Binder variants against pancreas/duodenum homeobox protein 1

A histidine, flanked by an arginine and a proline, sits where a helix gives way to a loop in the target, pancreas/duodenum homeobox protein 1. An 89-residue minibinder is modelled against this site.

Target sequence: MDTSTIDALFTPEALQQLFPKERTNDFFEALFGDADEGAYDIELGYGGVKGNNLTMELKLHERPGCCLACNLTQGLPQVFSRHPIINVSGLVADVNKLLGDNVKCKEWSLGYTEQRQKEMHVIPINITLD

Starting binder: GNFVARQIIRQLNKIMKEGEGLNVKEAEAKIAEYKDNKYLQRLMRRNGLSFEEFVRFVFFYIGKAYESGREPNEEEFKKIVEEFLRRHR

Every structure and outcome here comes from computational prediction, not measurement. Each trial makes its swaps in the parent sequence, meaning the best binder so far.

Q: Binder loop residue Asn23 grazes target Pro84 and Asn87, while Arg87 in helix 5 rests on target Phe32 and forms a salt bridge with Glu37. How do Asn23Leu and Arg87Asn change affinity?

A: They are predicted to lower it sharply, so the parent stays. No reliable pose emerges. A short, neutral asparagine cannot keep the salt bridge, though either swap may be responsible.

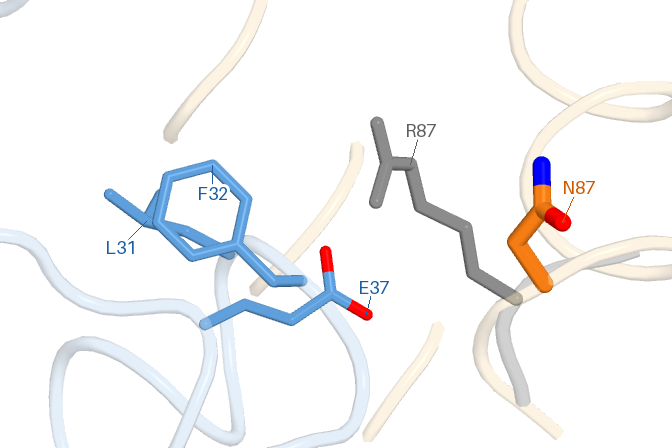
Arg87Asn is overlaid on the parent's pose, old side chain gray and new orange, with target Leu31, Phe32 and Glu37 in blue. Only one of the repeated predictions is pictured each time, with dashes for its possible hydrogen bonds; some don't hold up in repeat predictions, and the text doesn't count them.

Q: Binder Val24 in helix 2 contacts target Ile85, and Gly63 in helix 4 skims target Leu31, Val79 and His83. How does the Val24Glu, Gly63Glu variant compare with the parent?

A: It is expected to bind far more weakly and is dropped. Its placement is uncertain, plausibly because both swaps bring charge against largely nonpolar surface.

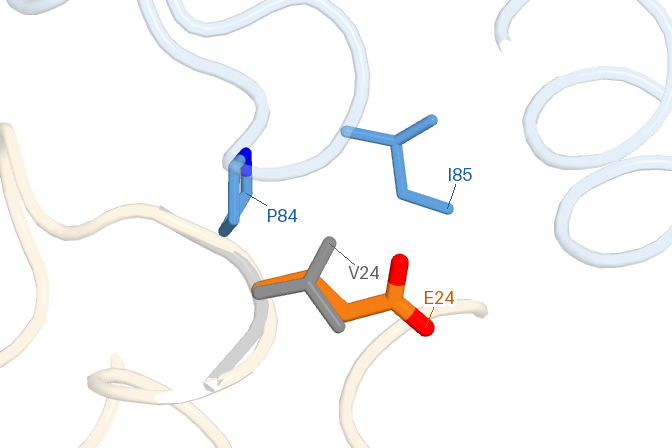
Val24Glu is overlaid on the parent's pose beside target Pro84 and Ile85.

Q: Binder Phe59 in helix 4 lies against target His83 and Pro84, with a backbone hydrogen bond to His83. True or false: Phe59Tyr, with Asn23Glu at the interface's edge, strengthens binding?

A: False; predicted binding gets much weaker, with no dependable pose. The added hydroxyl may be costly to bury, but the new charge could also matter.

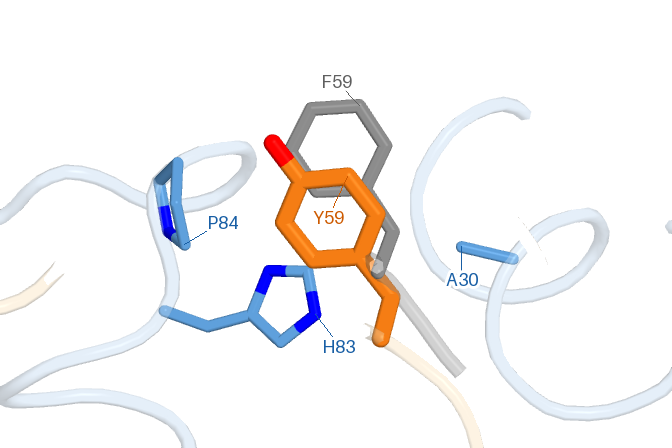
Phe59Tyr appears on the parent's pose with target Ala30, His83 and Pro84.

Q: Binder loop residue Leu22 brushes target Pro84 and Asn87, and Val24 meets target Ile85. Does the Leu22His, Val24Glu variant outperform the parent?

A: No; it underperforms badly in the prediction and cannot be placed reliably. Both variants carrying Val24Glu fare poorly, suggesting that target Ile85 prefers a nonpolar neighbor, although neither isolates the swap.

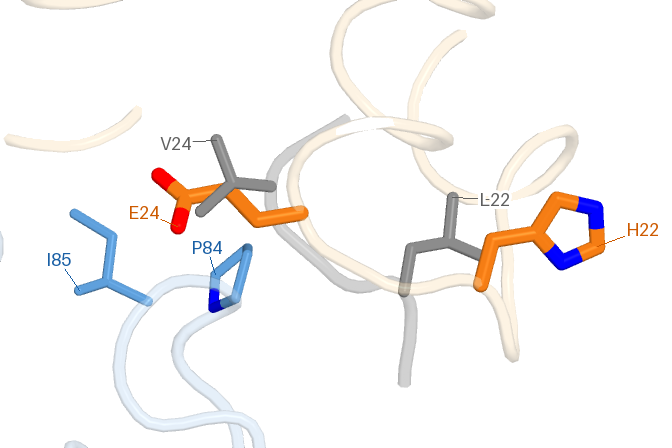
Leu22His and Val24Glu are laid onto the parent's pose near target Pro84 and Ile85.

Q: Binder Phe60 in helix 4 touches target Leu31. Loop residue Glu67 hydrogen-bonds to target Thr73 and contacts Gly75 and Val79. How do Phe60Ile and Glu67Leu change affinity?

A: Computed affinity falls steeply, and the pose is unresolved. The smaller, branched isoleucine may fail to reach target Leu31, though the swaps cannot be separated.

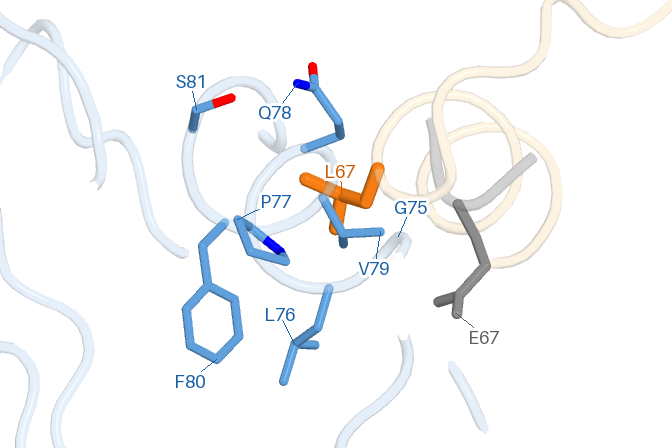
Glu67Leu is overlaid on the parent's pose along target Gly75 through Ser81.

Q: Binder loop residue Tyr66 leans on target Val79, Arg82 and His83. How does the Tyr66Gln variant bind compared with the parent?

A: It is predicted to bind much more weakly, without a trustworthy pose. Flexible, polar glutamine probably gives up the ring's contacts and offers nothing in return.

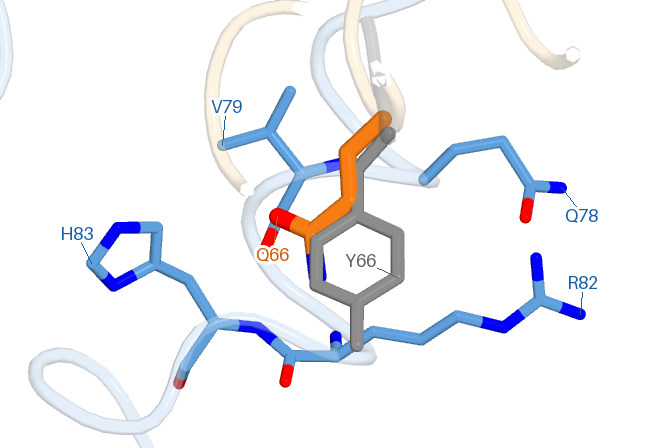
Tyr66Gln appears on the parent's pose among target Gln78, Val79, Arg82 and His83.

Q: Binder Asn23 lies near target Pro84, and binder Arg87 pairs with target Glu37. True or false: Asn23Asp with Arg87Asp strengthens binding?

A: False; modelled binding is far weaker, and no convincing complex forms. Aspartate at 87 would lose the salt bridge and might repel target Glu37, but position 23 again changes alongside it.

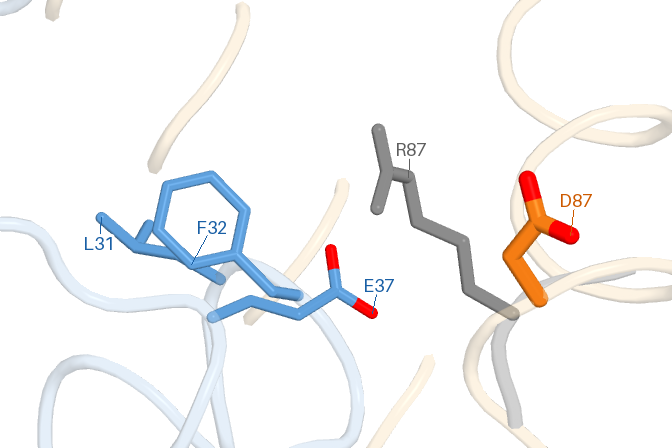
Arg87Asp is laid onto the parent's pose by target Leu31, Phe32 and Glu37.

Q: Binder loop residue Glu20 forms a salt bridge with target Arg82. Does the Glu20Lys variant outperform the parent?

A: No; it is predicted to fall far short, with no settled pose. This lone swap likely turns attraction to the arginine into repulsion.

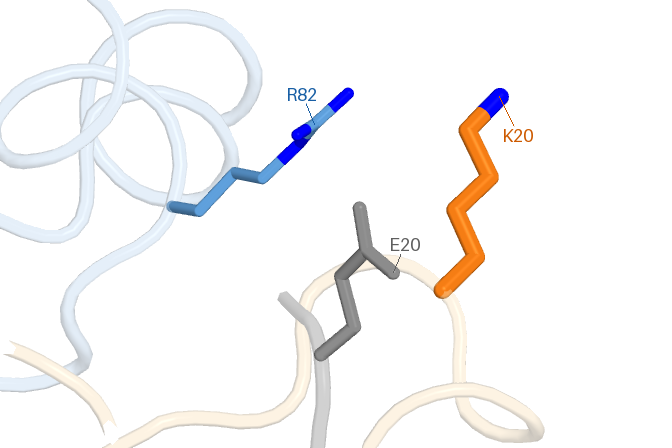
Glu20Lys is overlaid on the parent's pose beside target Arg82.

Q: Binder Gly19 in helix 1 and Tyr61 in helix 4 have no steady target contact. How do Gly19Thr and Tyr61Trp change affinity?

A: They raise predicted affinity, and this variant becomes the parent sequence. Thr19 just reaches target Pro84, while Trp61 makes no lasting contact. Binder Gly21 loses its backbone hydrogen bond to target Ser89, and binder Tyr66 and Glu67 ease away from target His83 and Gly75, respectively. These contacts do not explain the gain.

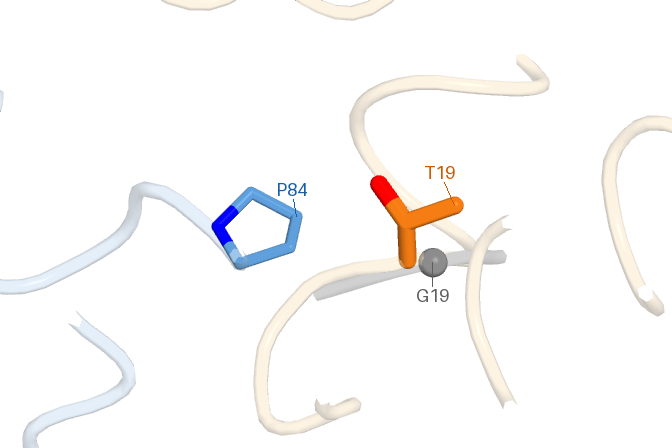
Gly19Thr is shown with target Pro84.

Q: In binder helix 4, Phe60 meets target Leu31, and Ile62 sits against target His83 and Pro84. True or false: Phe60Lys with Ile62Asn strengthens binding?

A: False; computed binding weakens greatly, and the binder cannot be placed with confidence. Making both side chains polar probably spoils the helix's hydrophobic face.

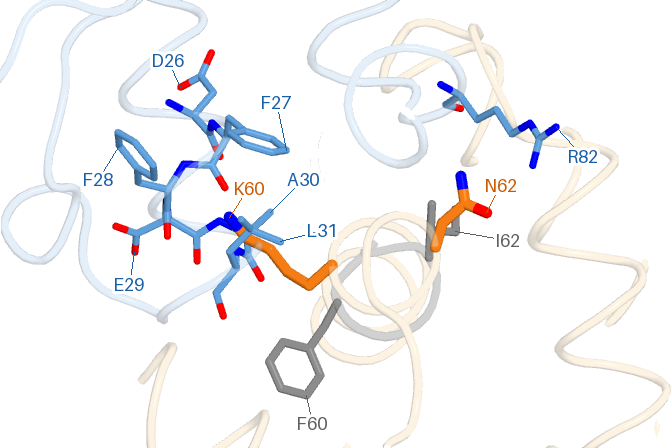
Ile62Asn and Phe60Lys appear on the parent's pose with target Asp26 through Leu31 and Arg82.

Q: Binder Tyr66 now rests on target Val79 and Arg82, while its loop neighbor Glu67 only grazes target Thr73, Gly75 and Val79. Does the Tyr66Pro, Glu67Ala variant outperform the parent?

A: Yes, by a wide predicted margin, and it becomes the parent sequence. Pro66 has no steady contact, but Ala67 makes a backbone hydrogen bond to target Gln78. Target Arg82 gains contacts with binder Met16 and Ile62, including a backbone hydrogen bond with Ile62. The pair may reshape the loop so that the arginine settles closer, a compensation glutamine at 66 apparently cannot provide.

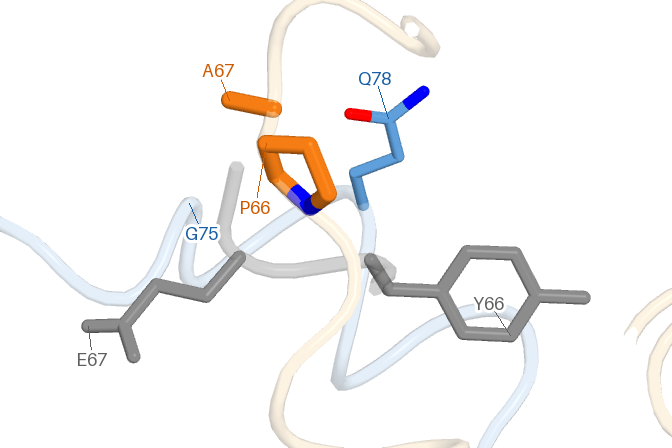
Tyr66Pro and Glu67Ala are shown near target Gly75 and Gln78, with the old binder laid onto the new pose.

Q: Binder Thr19 in helix 1 brushes target Arg82 and Pro84, and His88 in helix 5 lies on target Ala30 and Gly33. How do Thr19Phe and His88Trp change affinity?

A: They are expected to lower it greatly, so the parent stays. Phe19 contacts target Pro84, Trp88 keeps only target Gly33, and binder Arg87 gains a hydrogen bond to target Phe32's backbone. However, binder Glu20 loses its packing against target Arg82, as does binder Phe59 against target Pro84. The larger rings may displace these contacts.

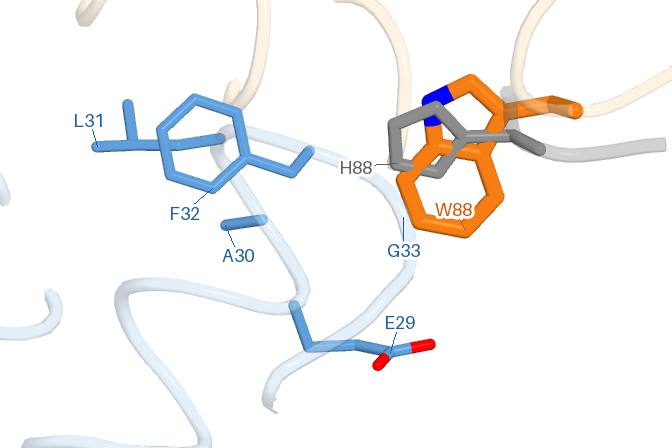
His88Trp is shown beside target Glu29 through Gly33.

Q: Binder Ala5 in helix 1 makes no consistent target contact. How does the Ala5Lys variant compare with the parent?

A: It is predicted to bind more tightly and becomes the parent sequence. Lys5 also lacks steady contact, although binder Pro66 gains a backbone hydrogen bond to target Arg82. The effect is presumably indirect, and its cause is unclear.

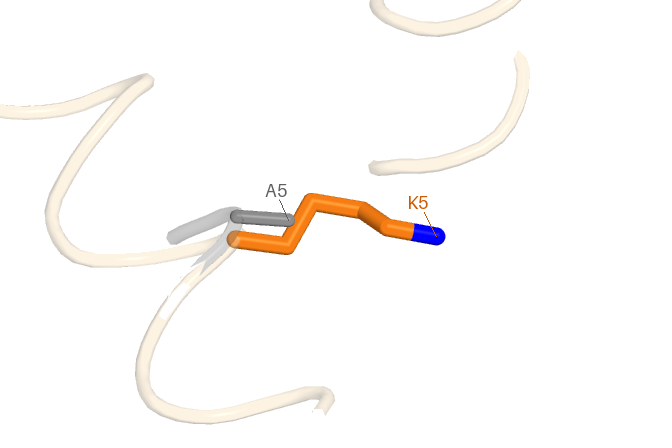
Ala5Lys is shown with no target residue close enough to draw.

Q: Binder Phe59 in helix 4 covers target His83 and Pro84, and loop residue Ala67 now touches target Gly75. True or false: Phe59Asp with Ala67Tyr strengthens binding?

A: False; predicted binding is far weaker, with no reliable pose. Aspartate may bury a charge where a ring belongs, and tyrosine may crowd the loop.

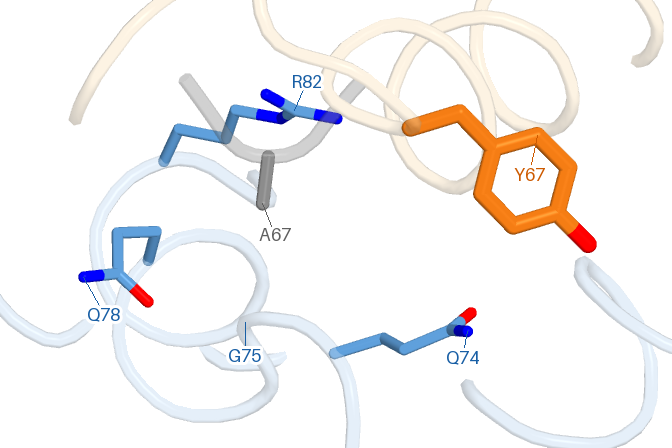
Ala67Tyr is overlaid on the parent's pose near target Gln74, Gly75, Gln78 and Arg82.

Q: Binder loop residue Gly21 skims target Asn87 and Ser89, while Phe59 lies against target His83 and Pro84. Does the Gly21Pro, Phe59Val variant outperform the parent?

A: No; its computed performance is much poorer. Pro21 makes a backbone hydrogen bond to target Ser89, binder Lys64 reaches target Leu31, and binder Arg87 hydrogen-bonds to target Phe32's backbone. Val59 keeps the backbone bond to target His83 but loses the ring's packing, which probably outweighs those additions, though proline may contribute.

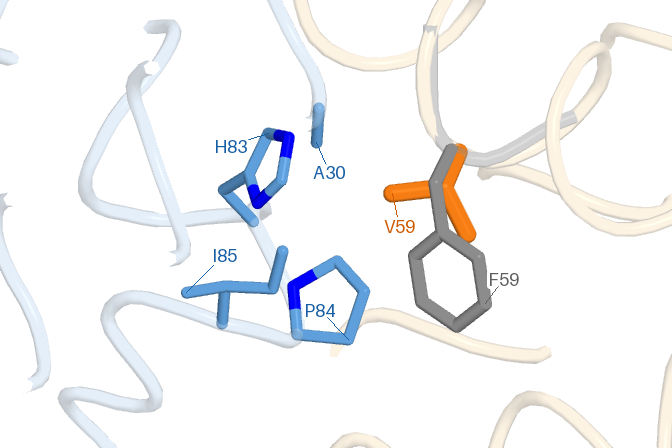
Phe59Val is shown with target Ala30, His83, Pro84 and Ile85.

Q: In binder helix 4, Gly63 lightly touches target Leu31, Val79, Arg82 and His83, and Lys64 grazes target Leu31 and Phe32. How do Gly63Asp and Lys64Gly change affinity?

A: Predicted affinity drops sharply, leaving the pose uncertain. Aspartate may not fit the space at 63, and glycine at 64 may loosen the helix.

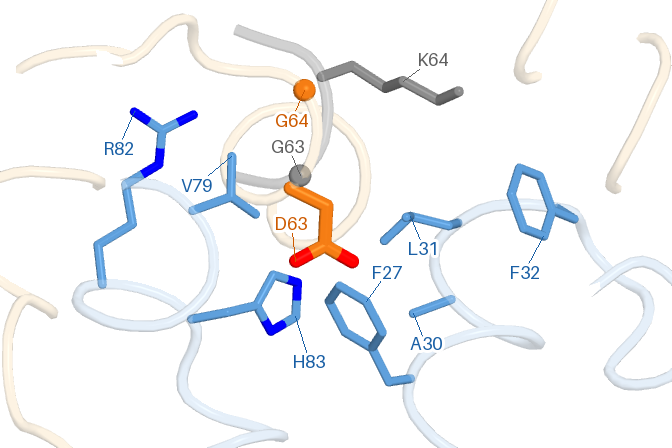
Gly63Asp and Lys64Gly appear on the parent's pose near target Leu31, Phe32, Val79, Arg82 and His83.

The best design overall carries Ala5Lys, Gly19Thr, Tyr61Trp, Tyr66Pro and Glu67Ala. It ranks far above the start, with a confidently predicted interface.

Final binder: GNFVKRQIIRQLNKIMKETEGLNVKEAEAKIAEYKDNKYLQRLMRRNGLSFEEFVRFVFFWIGKAPASGREPNEEEFKKIVEEFLRRHR

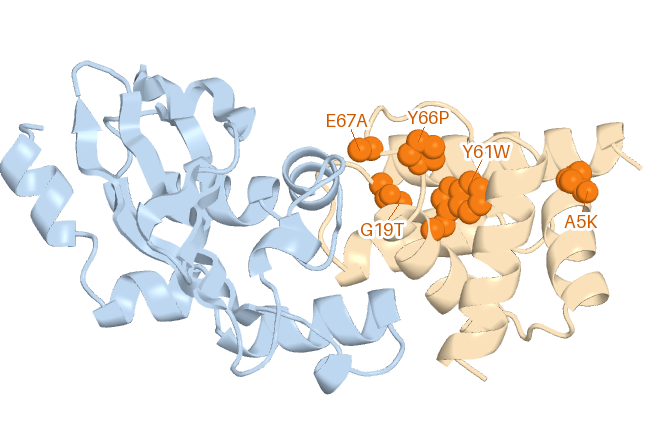
The final complex shows the target in pale blue and the binder in pale orange, with side chains that differ from the start as orange spheres.

The predictions favor a nonpolar binder face over target His83, Pro84 and Ile85, supplied by phenylalanine at 59 and aliphatic Ile62, Val24 and Ala27, with binder Phe60 against target Leu31. Binder Arg87 provides a positive partner for target Glu37, and binder His88 fits against target Ala30 and Gly33. Target Arg82 is best served by the binder's acidic Glu20, packing from Met16 and Ile62, and backbone hydrogen bonds with Ile62, Ala65 and Pro66. Proline and alanine together suit binder positions 66 and 67.

The predictions disfavor lysine at binder position 20 and glutamine at 66. Paired swaps suggest, less certainly, avoiding charged or polar residues on the nonpolar face, acids at 63, bulky rings at 19, 67 and 88, and any loss of the phenylalanine at 59 or the positive charge at 87.